The target was a DUF6795 domain-containing protein from Pseudomonadaceae.

Target sequence: MNRKSIFCCALLLTGLLTQGYAMAFSKTLYLFSEVEGTVLLDGKPVQGVEIEQEYHWHWKNEHRKNTVQSDAQGRFHLPAVTAKSLTAGFMPHEPVIGQRLTLRYQGKDHKGWVFTKHNYDDLGEVKNRPLKFVCELNSEPVAHPETETFGICVIQ

Starting nanobody, numbered sequentially along the chain: EVQLVESGGGVVQPGGSLRLSCAASGFTFGGYVMSWVRQAPGKGPEWVSSILDDEDIILYADSVKGRFTISRDNSKNTLYLQMNSLRPEDTALYYCARDAFFGRRLRYSVSSQGTLVTVSS

All structures and binding effects were computed rather than measured, and may be mistaken.

## Trial 1: Gly31Glu

With Gly31Glu in the binder, recognition of the target was predicted to deteriorate sharply. Gly31, in the first binding loop, had lain at the edge of contact with target His58, Val96, Thr116 and His118. The variant could not be placed reliably, so crowding by the glutamate was only a possible explanation. The starting design remained the running best.

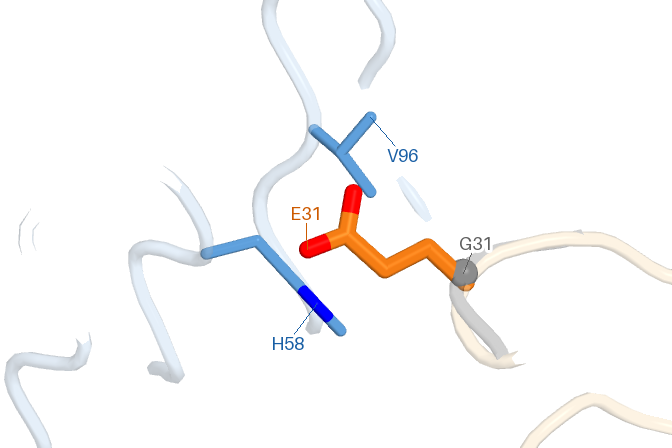
Gly31Glu laid onto the earlier design's pose, with the old residue in gray, the new side chain in orange and target His58 and Val96 in blue. Each close-up shows one of several predicted models, with close polar atoms joined by dashes; only those that persist from model to model count as bonds in the text.

## Trial 2: Phe27Arg and Asp54Asn

The predicted affinity of the Phe27Arg and Asp54Asn variant decreased. Binder Phe27 had only grazed target Glu94, as binder Asp54 had target Arg100. No dependable binding geometry emerged, leaving the loss unexplained and attributable to neither mutation alone. Both were dropped.

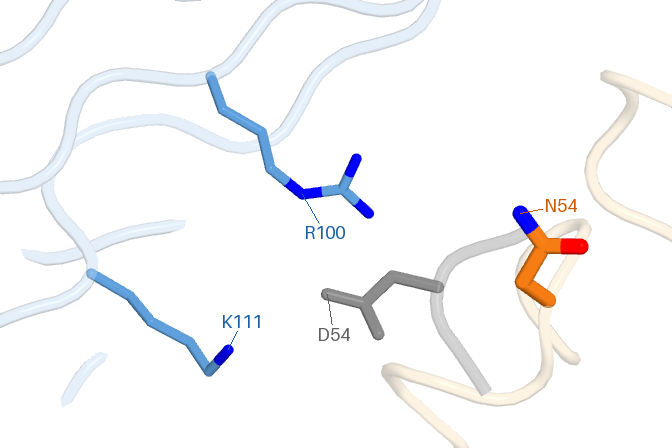
Asp54Asn beside target Arg100 and Lys111.

## Trial 3: Asp54Trp and Phe101Asn

Asp54Trp and Phe101Asn were tried together; modelled binding rose. In the binder's second loop, Trp54 lay against target Glu54, Gly98, Gln99 and Arg100, a surface the aspartate had hardly reached. In the third loop, Phe101 had rested on target Ala143, His144, Pro145 and Glu148, whereas Asn101 met target Phe115, Thr116 and Glu148 and hydrogen-bonded to the Thr116 backbone.

The binder also shifted: its Ala100 gained contact and a backbone hydrogen bond with target His118, while its Asp53 lost a salt bridge to target Arg100. Either burial of the broad indole ring or the new polar contacts could have helped. Both mutations entered the running best.

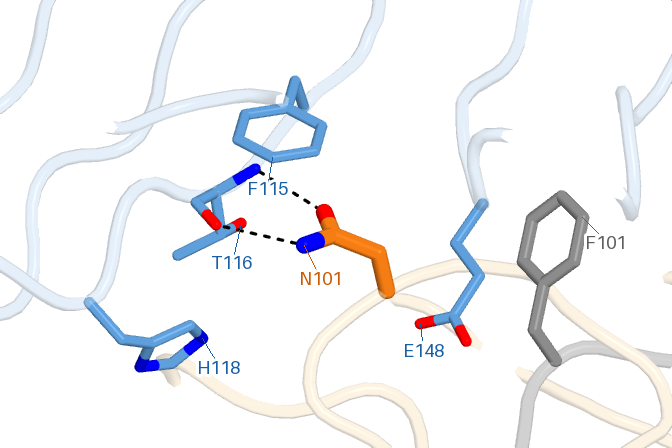
Phe101Asn, with the old binder laid onto the new pose, near target Phe115, Thr116, His118 and Glu148.

## Trial 4: Trp54Glu and Asn101Gly

As a variant of the running best, Trp54Glu with Asn101Gly was a weaker predicted binder. Binder Glu54 only skimmed target His56 and Arg100, and binder Gly101 lacked the asparagine's hydrogen bond to target Thr116. Binder Ala100 also lost its hold on target His118. The thinner interface plausibly explained the decline, though each mutation's share was unknown. Neither was kept.

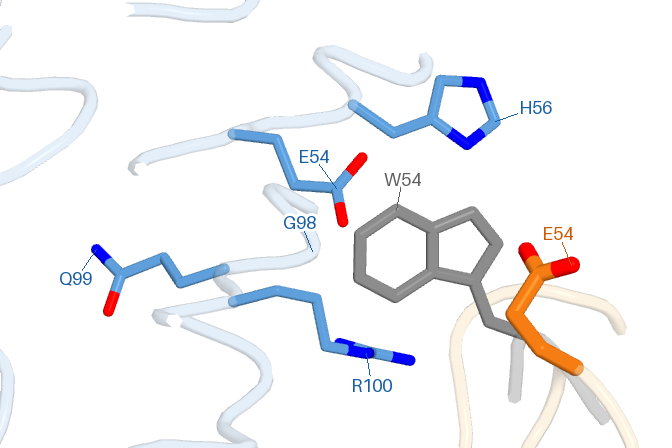
Trp54Glu with target Glu54, His56, Gly98, Gln99 and Arg100.

## Trial 5: Ile57Val

When introduced into the running best, Ile57Val improved predicted binding. The valine preserved contact with target Val114 and Phe150 and added target Lys111. Elsewhere, the binder's Gly31 backbone hydrogen-bonded to target His118, and binder Asp53 regained its salt bridge to target Arg100 and bonded to target Thr116. A slightly smaller hydrophobic residue may have let the loops settle more closely. The mutation was carried forward.

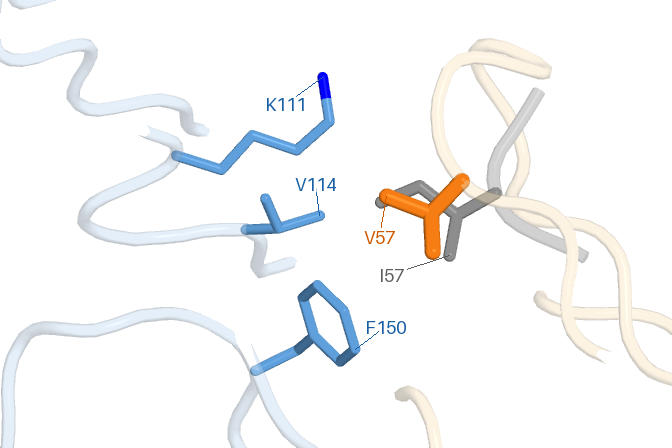
Ile57Val with target Lys111, Val114 and Phe150.

## Trial 6: Leu52Asn

The Leu52Asn variant was assessed next, and its computed binding was stronger than that of the running best. Binder Leu52 had pressed against target Val114, while Asn52 made only glancing contact with target Arg100 and Val114. The contacts did not explain the gain, although a compact polar residue may have fitted more easily beside the arginine. This variant became the running best.

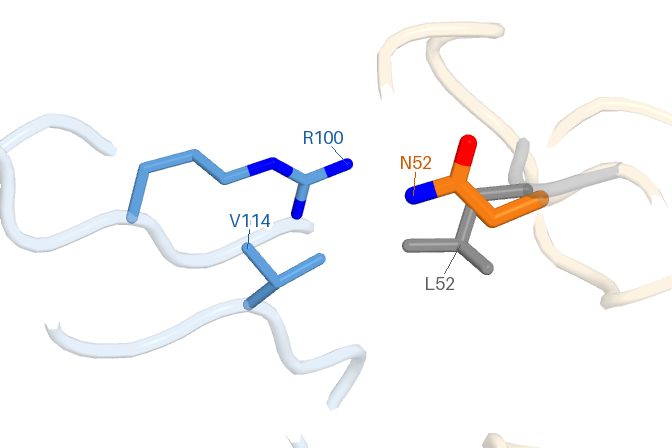
Leu52Asn beside target Arg100 and Val114.

## Trial 7: Gly30Ser

With Gly30Ser, recognition of the target was expected to continue essentially unaltered. Binder Gly30 had brushed target His58, and the serine formed a hydrogen bond to it. Such a bond may do little more than replace one to water. The running best kept its glycine.

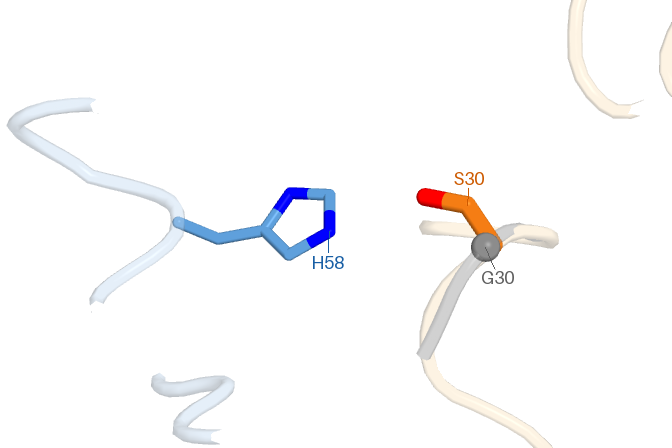
Gly30Ser beside target His58.

## Trial 8: Thr28Ile

The Thr28Ile variant's predicted affinity was roughly maintained. Isoleucine gave up the threonine's side-chain hydrogen bond to target Glu94 but kept the backbone one, and rested against target His58, Glu94 and Val96. The binder's Asp56 backbone also gained a bond to target Lys111. The hydroxyl therefore appeared replaceable, but the mutation was not adopted.

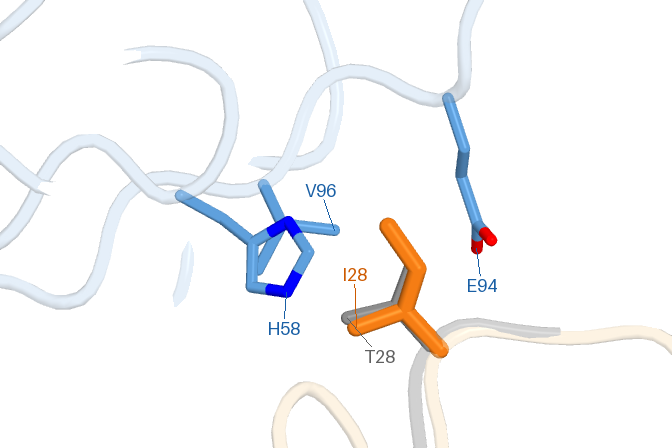
Thr28Ile with target His58, Glu94 and Val96.

## Trial 9: Gly31Glu

Gly31Glu was tried again, now in the current running best; modelled binding dropped steeply. The glycine's backbone bond to target His118 disappeared. Glutamate hydrogen-bonded to target His58 and touched target Val96, but brought its negative charge close to target Glu94. Binder Thr28 also lost its bonds to that residue and its contact with His58. Crowding of the first loop, perhaps worsened by repulsion, was a likely cause. Gly31 was retained.

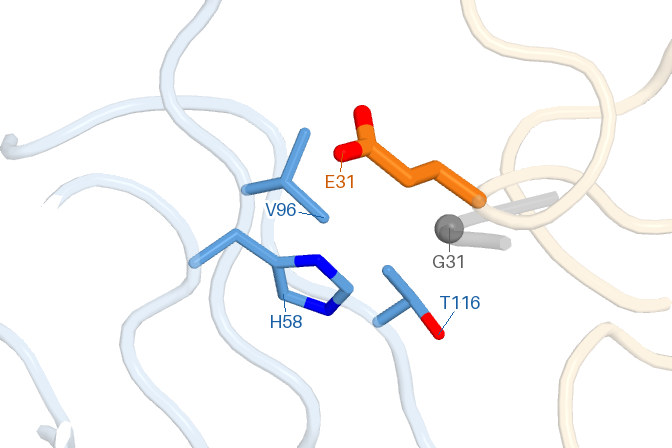
Gly31Glu with target His58, Val96 and Thr116.

## Trial 10: Tyr32Ser

As a variant of the running best, Tyr32Ser was predicted to be a weaker binder. Binder Tyr32 had hydrogen-bonded to target Glu94 and lain against both it and target His118, whereas serine made no lasting contact. It was probably too short to bridge the gap, and a new salt bridge from binder Arg98 to target Glu94 did not compensate. The tyrosine stayed.

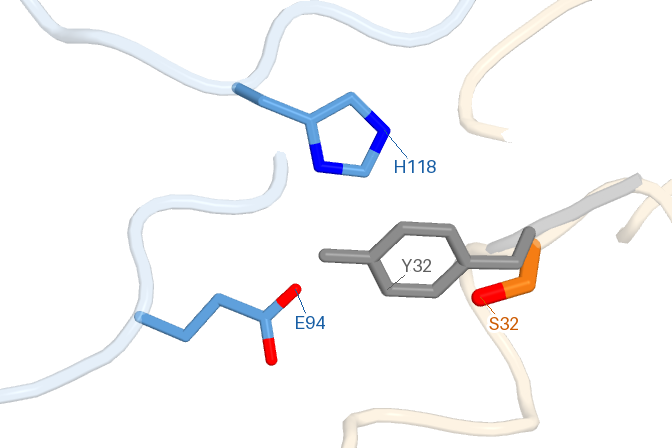
Tyr32Ser beside target Glu94 and His118.

## Trial 11: Asn101Asp

When introduced into the binder, Asn101Asp had no appreciable effect on predicted binding. Contact with target Phe115 and the bond to the target's Thr116 backbone gave way to contact with target Pro145. Binder Ala100, Phe102 and Arg105 picked up target Glu148, Ala143 and Pro145, respectively. Aspartate lacks asparagine's hydrogen-bond donor, but the third loop seemed to find a comparable arrangement. The running best was unchanged.

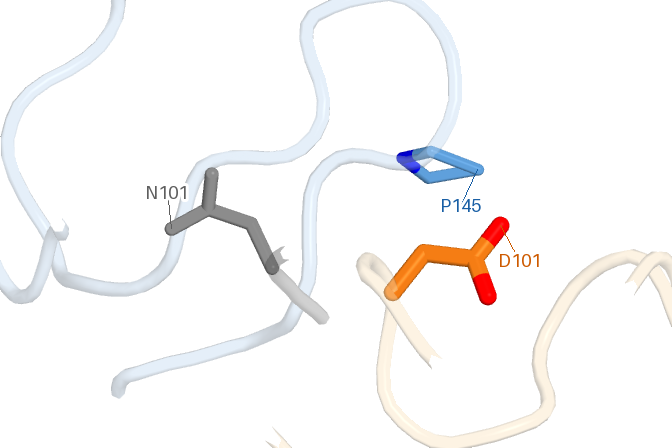
Asn101Asp near target Pro145, with the old binder laid onto the new pose.

## Trial 12: Tyr32Asn

The variant assessed here was Tyr32Asn, and its computed binding was weaker than that of the running best. Asparagine scarcely reached target Glu94 and His118 and lacked the tyrosine's hydrogen bond. A new backbone bond from binder Ala100 to target His118, and contact between binder Asn101 and target Glu148, did not offset this. As with serine, polarity apparently could not replace the ring's reach and surface. The mutation was discarded.

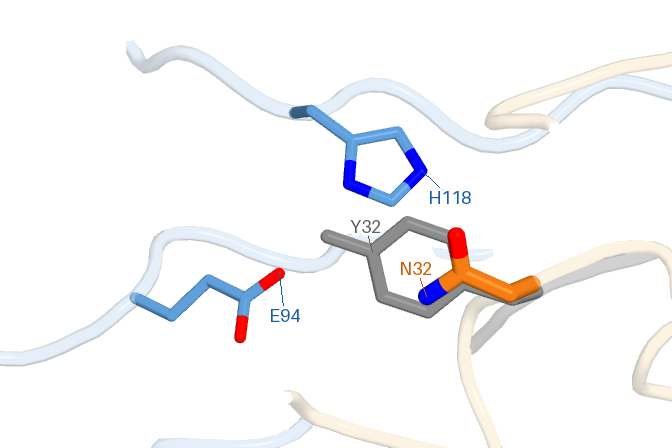
Tyr32Asn beside target Glu94 and His118.

## Trial 13: Asp56Trp

With Asp56Trp, recognition of the target was predicted to deteriorate severely. The tryptophan spread over target Arg100, Lys111 and Val114, and binder Trp54 and Leu59 gained contact with target Tyr55 and Phe150, respectively. However, target Arg100 lost its salt bridges to both binder Asp56 and Asp53. Charge pairing seemed to matter more here than added contact area, and Asp56 was retained.

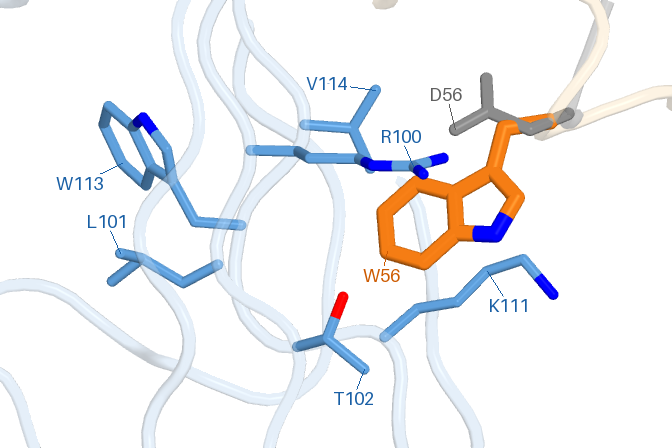
Asp56Trp among target residues including Arg100, Lys111, Trp113 and Val114.

## Trial 14: Asp53Tyr and Trp54Gln

The modelled affinity of the Asp53Tyr and Trp54Gln variant decreased. Binder Tyr53 hydrogen-bonded to target His58 and leaned on target Thr116, replacing the aspartate's salt bridge to target Arg100 and bond to Thr116. Binder Gln54 gave up most of the surface that tryptophan had covered, and binder Thr28 lost contact with target Val96. The missing charge, the missing indole or both could have been responsible. Neither mutation was carried forward.

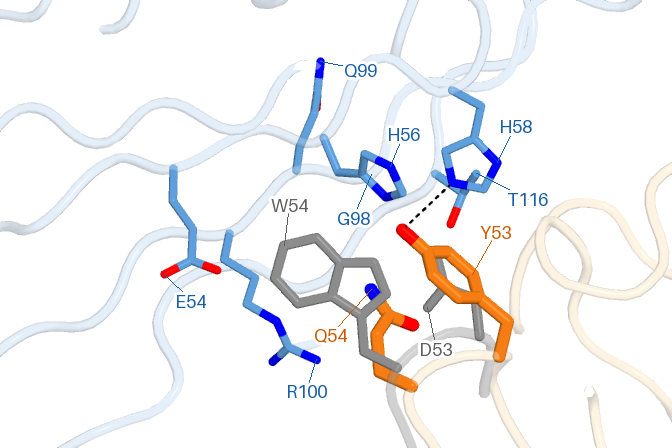
Asp53Tyr and Trp54Gln among target residues including Glu54, His58, Gly98, Arg100 and Thr116.

## Trial 15: Asn52His

Asn52His was tried; predicted binding dropped. Histidine engaged the target more than asparagine had, hydrogen-bonding to target Arg100 and resting on target Val114, but neighbouring binder Asp53 lost its bond to target Thr116. Taken with the earlier leucine, this suggested that extra bulk near Val114 was unhelpful. Asn52 stayed.

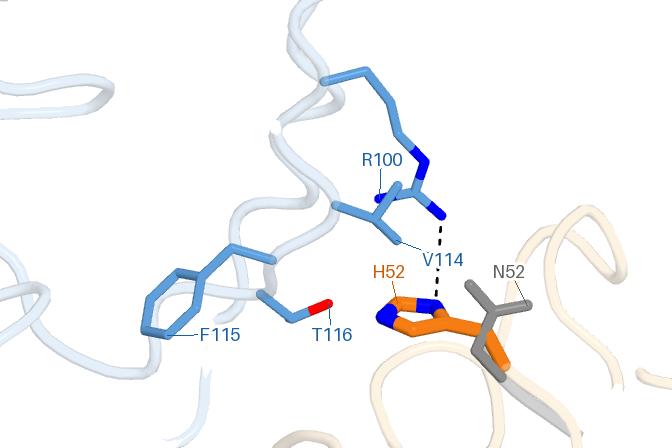
Asn52His with target Arg100, Val114, Phe115 and Thr116.

## Trial 16: Gly31Arg and Leu59Arg

As a variant of the running best, Gly31Arg with Leu59Arg was a far weaker predicted binder. Binder Arg31 met target Val96 and bonded to the target's Glu94 backbone, but the glycine's bond to target His118 was gone. Binder Arg59 engaged target Phe150 more fully than leucine had. Binder Thr28 lost contact with target His58 and Val96 and its backbone bond to Glu94. The resemblance to Gly31Glu pointed to crowding at position 31, although Leu59Arg could also have contributed. Both were dropped.

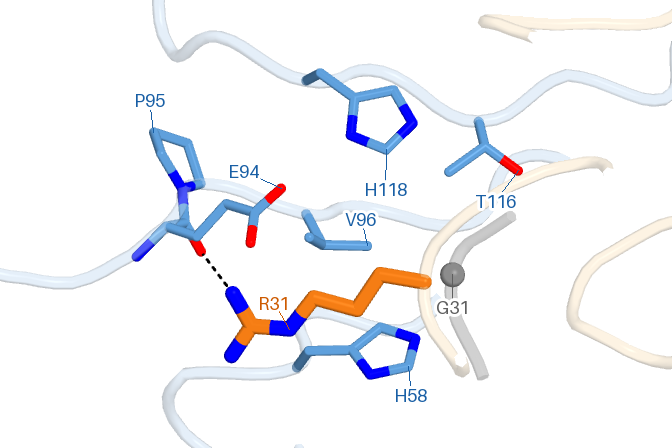
Gly31Arg among target residues including His58, Glu94, Val96 and His118.

## The final design and the target's preferences

The best design overall came from trial 6 and carried Leu52Asn, Asp54Trp, Ile57Val and Phe101Asn. It was predicted to bind far better than the starting design, with a confidently modelled interface.

Final sequence: EVQLVESGGGVVQPGGSLRLSCAASGFTFGGYVMSWVRQAPGKGPEWVSSINDWEDVILYADSVKGRFTISRDNSKNTLYLQMNSLRPEDTALYYCARDANFGRRLRYSVSSQGTLVTVSS

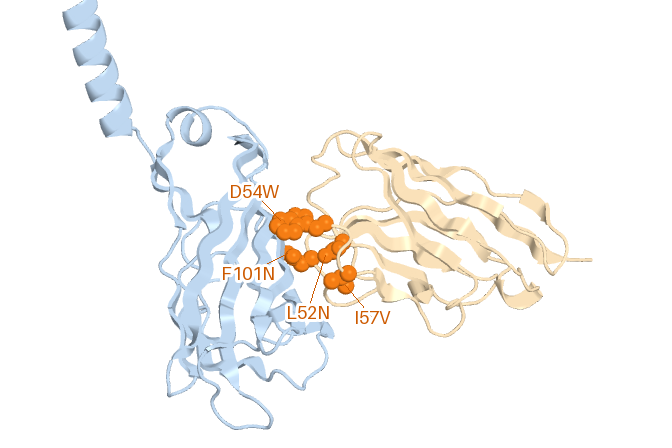
The whole final complex, with the target in pale blue, the binder in pale orange and the side chains that differ from the start as orange spheres.

In the binder's first loop, the predictions favored glycine at 31, with its backbone bonded to target His118, and tyrosine at 32, spanning target Glu94 and His118. Position 28 accepted threonine or isoleucine, both keeping the backbone bond to Glu94, and position 30 accepted glycine or serine.

In the second loop, they favored aspartates at 53 and 56 paired with target Arg100, a compact asparagine at 52, and a small hydrophobic valine at 57 against target Lys111, Val114 and Phe150. A broad tryptophan at 54 covered target Glu54, Gly98 and Arg100, although neither 53 nor 54 was ever changed alone. In the third loop, asparagine and aspartate served about equally at 101.

The predictions argued against long charged residues at binder position 31, short polar ones at 32, extra bulk at 52, and trading the salt bridges to target Arg100 for aromatic contact.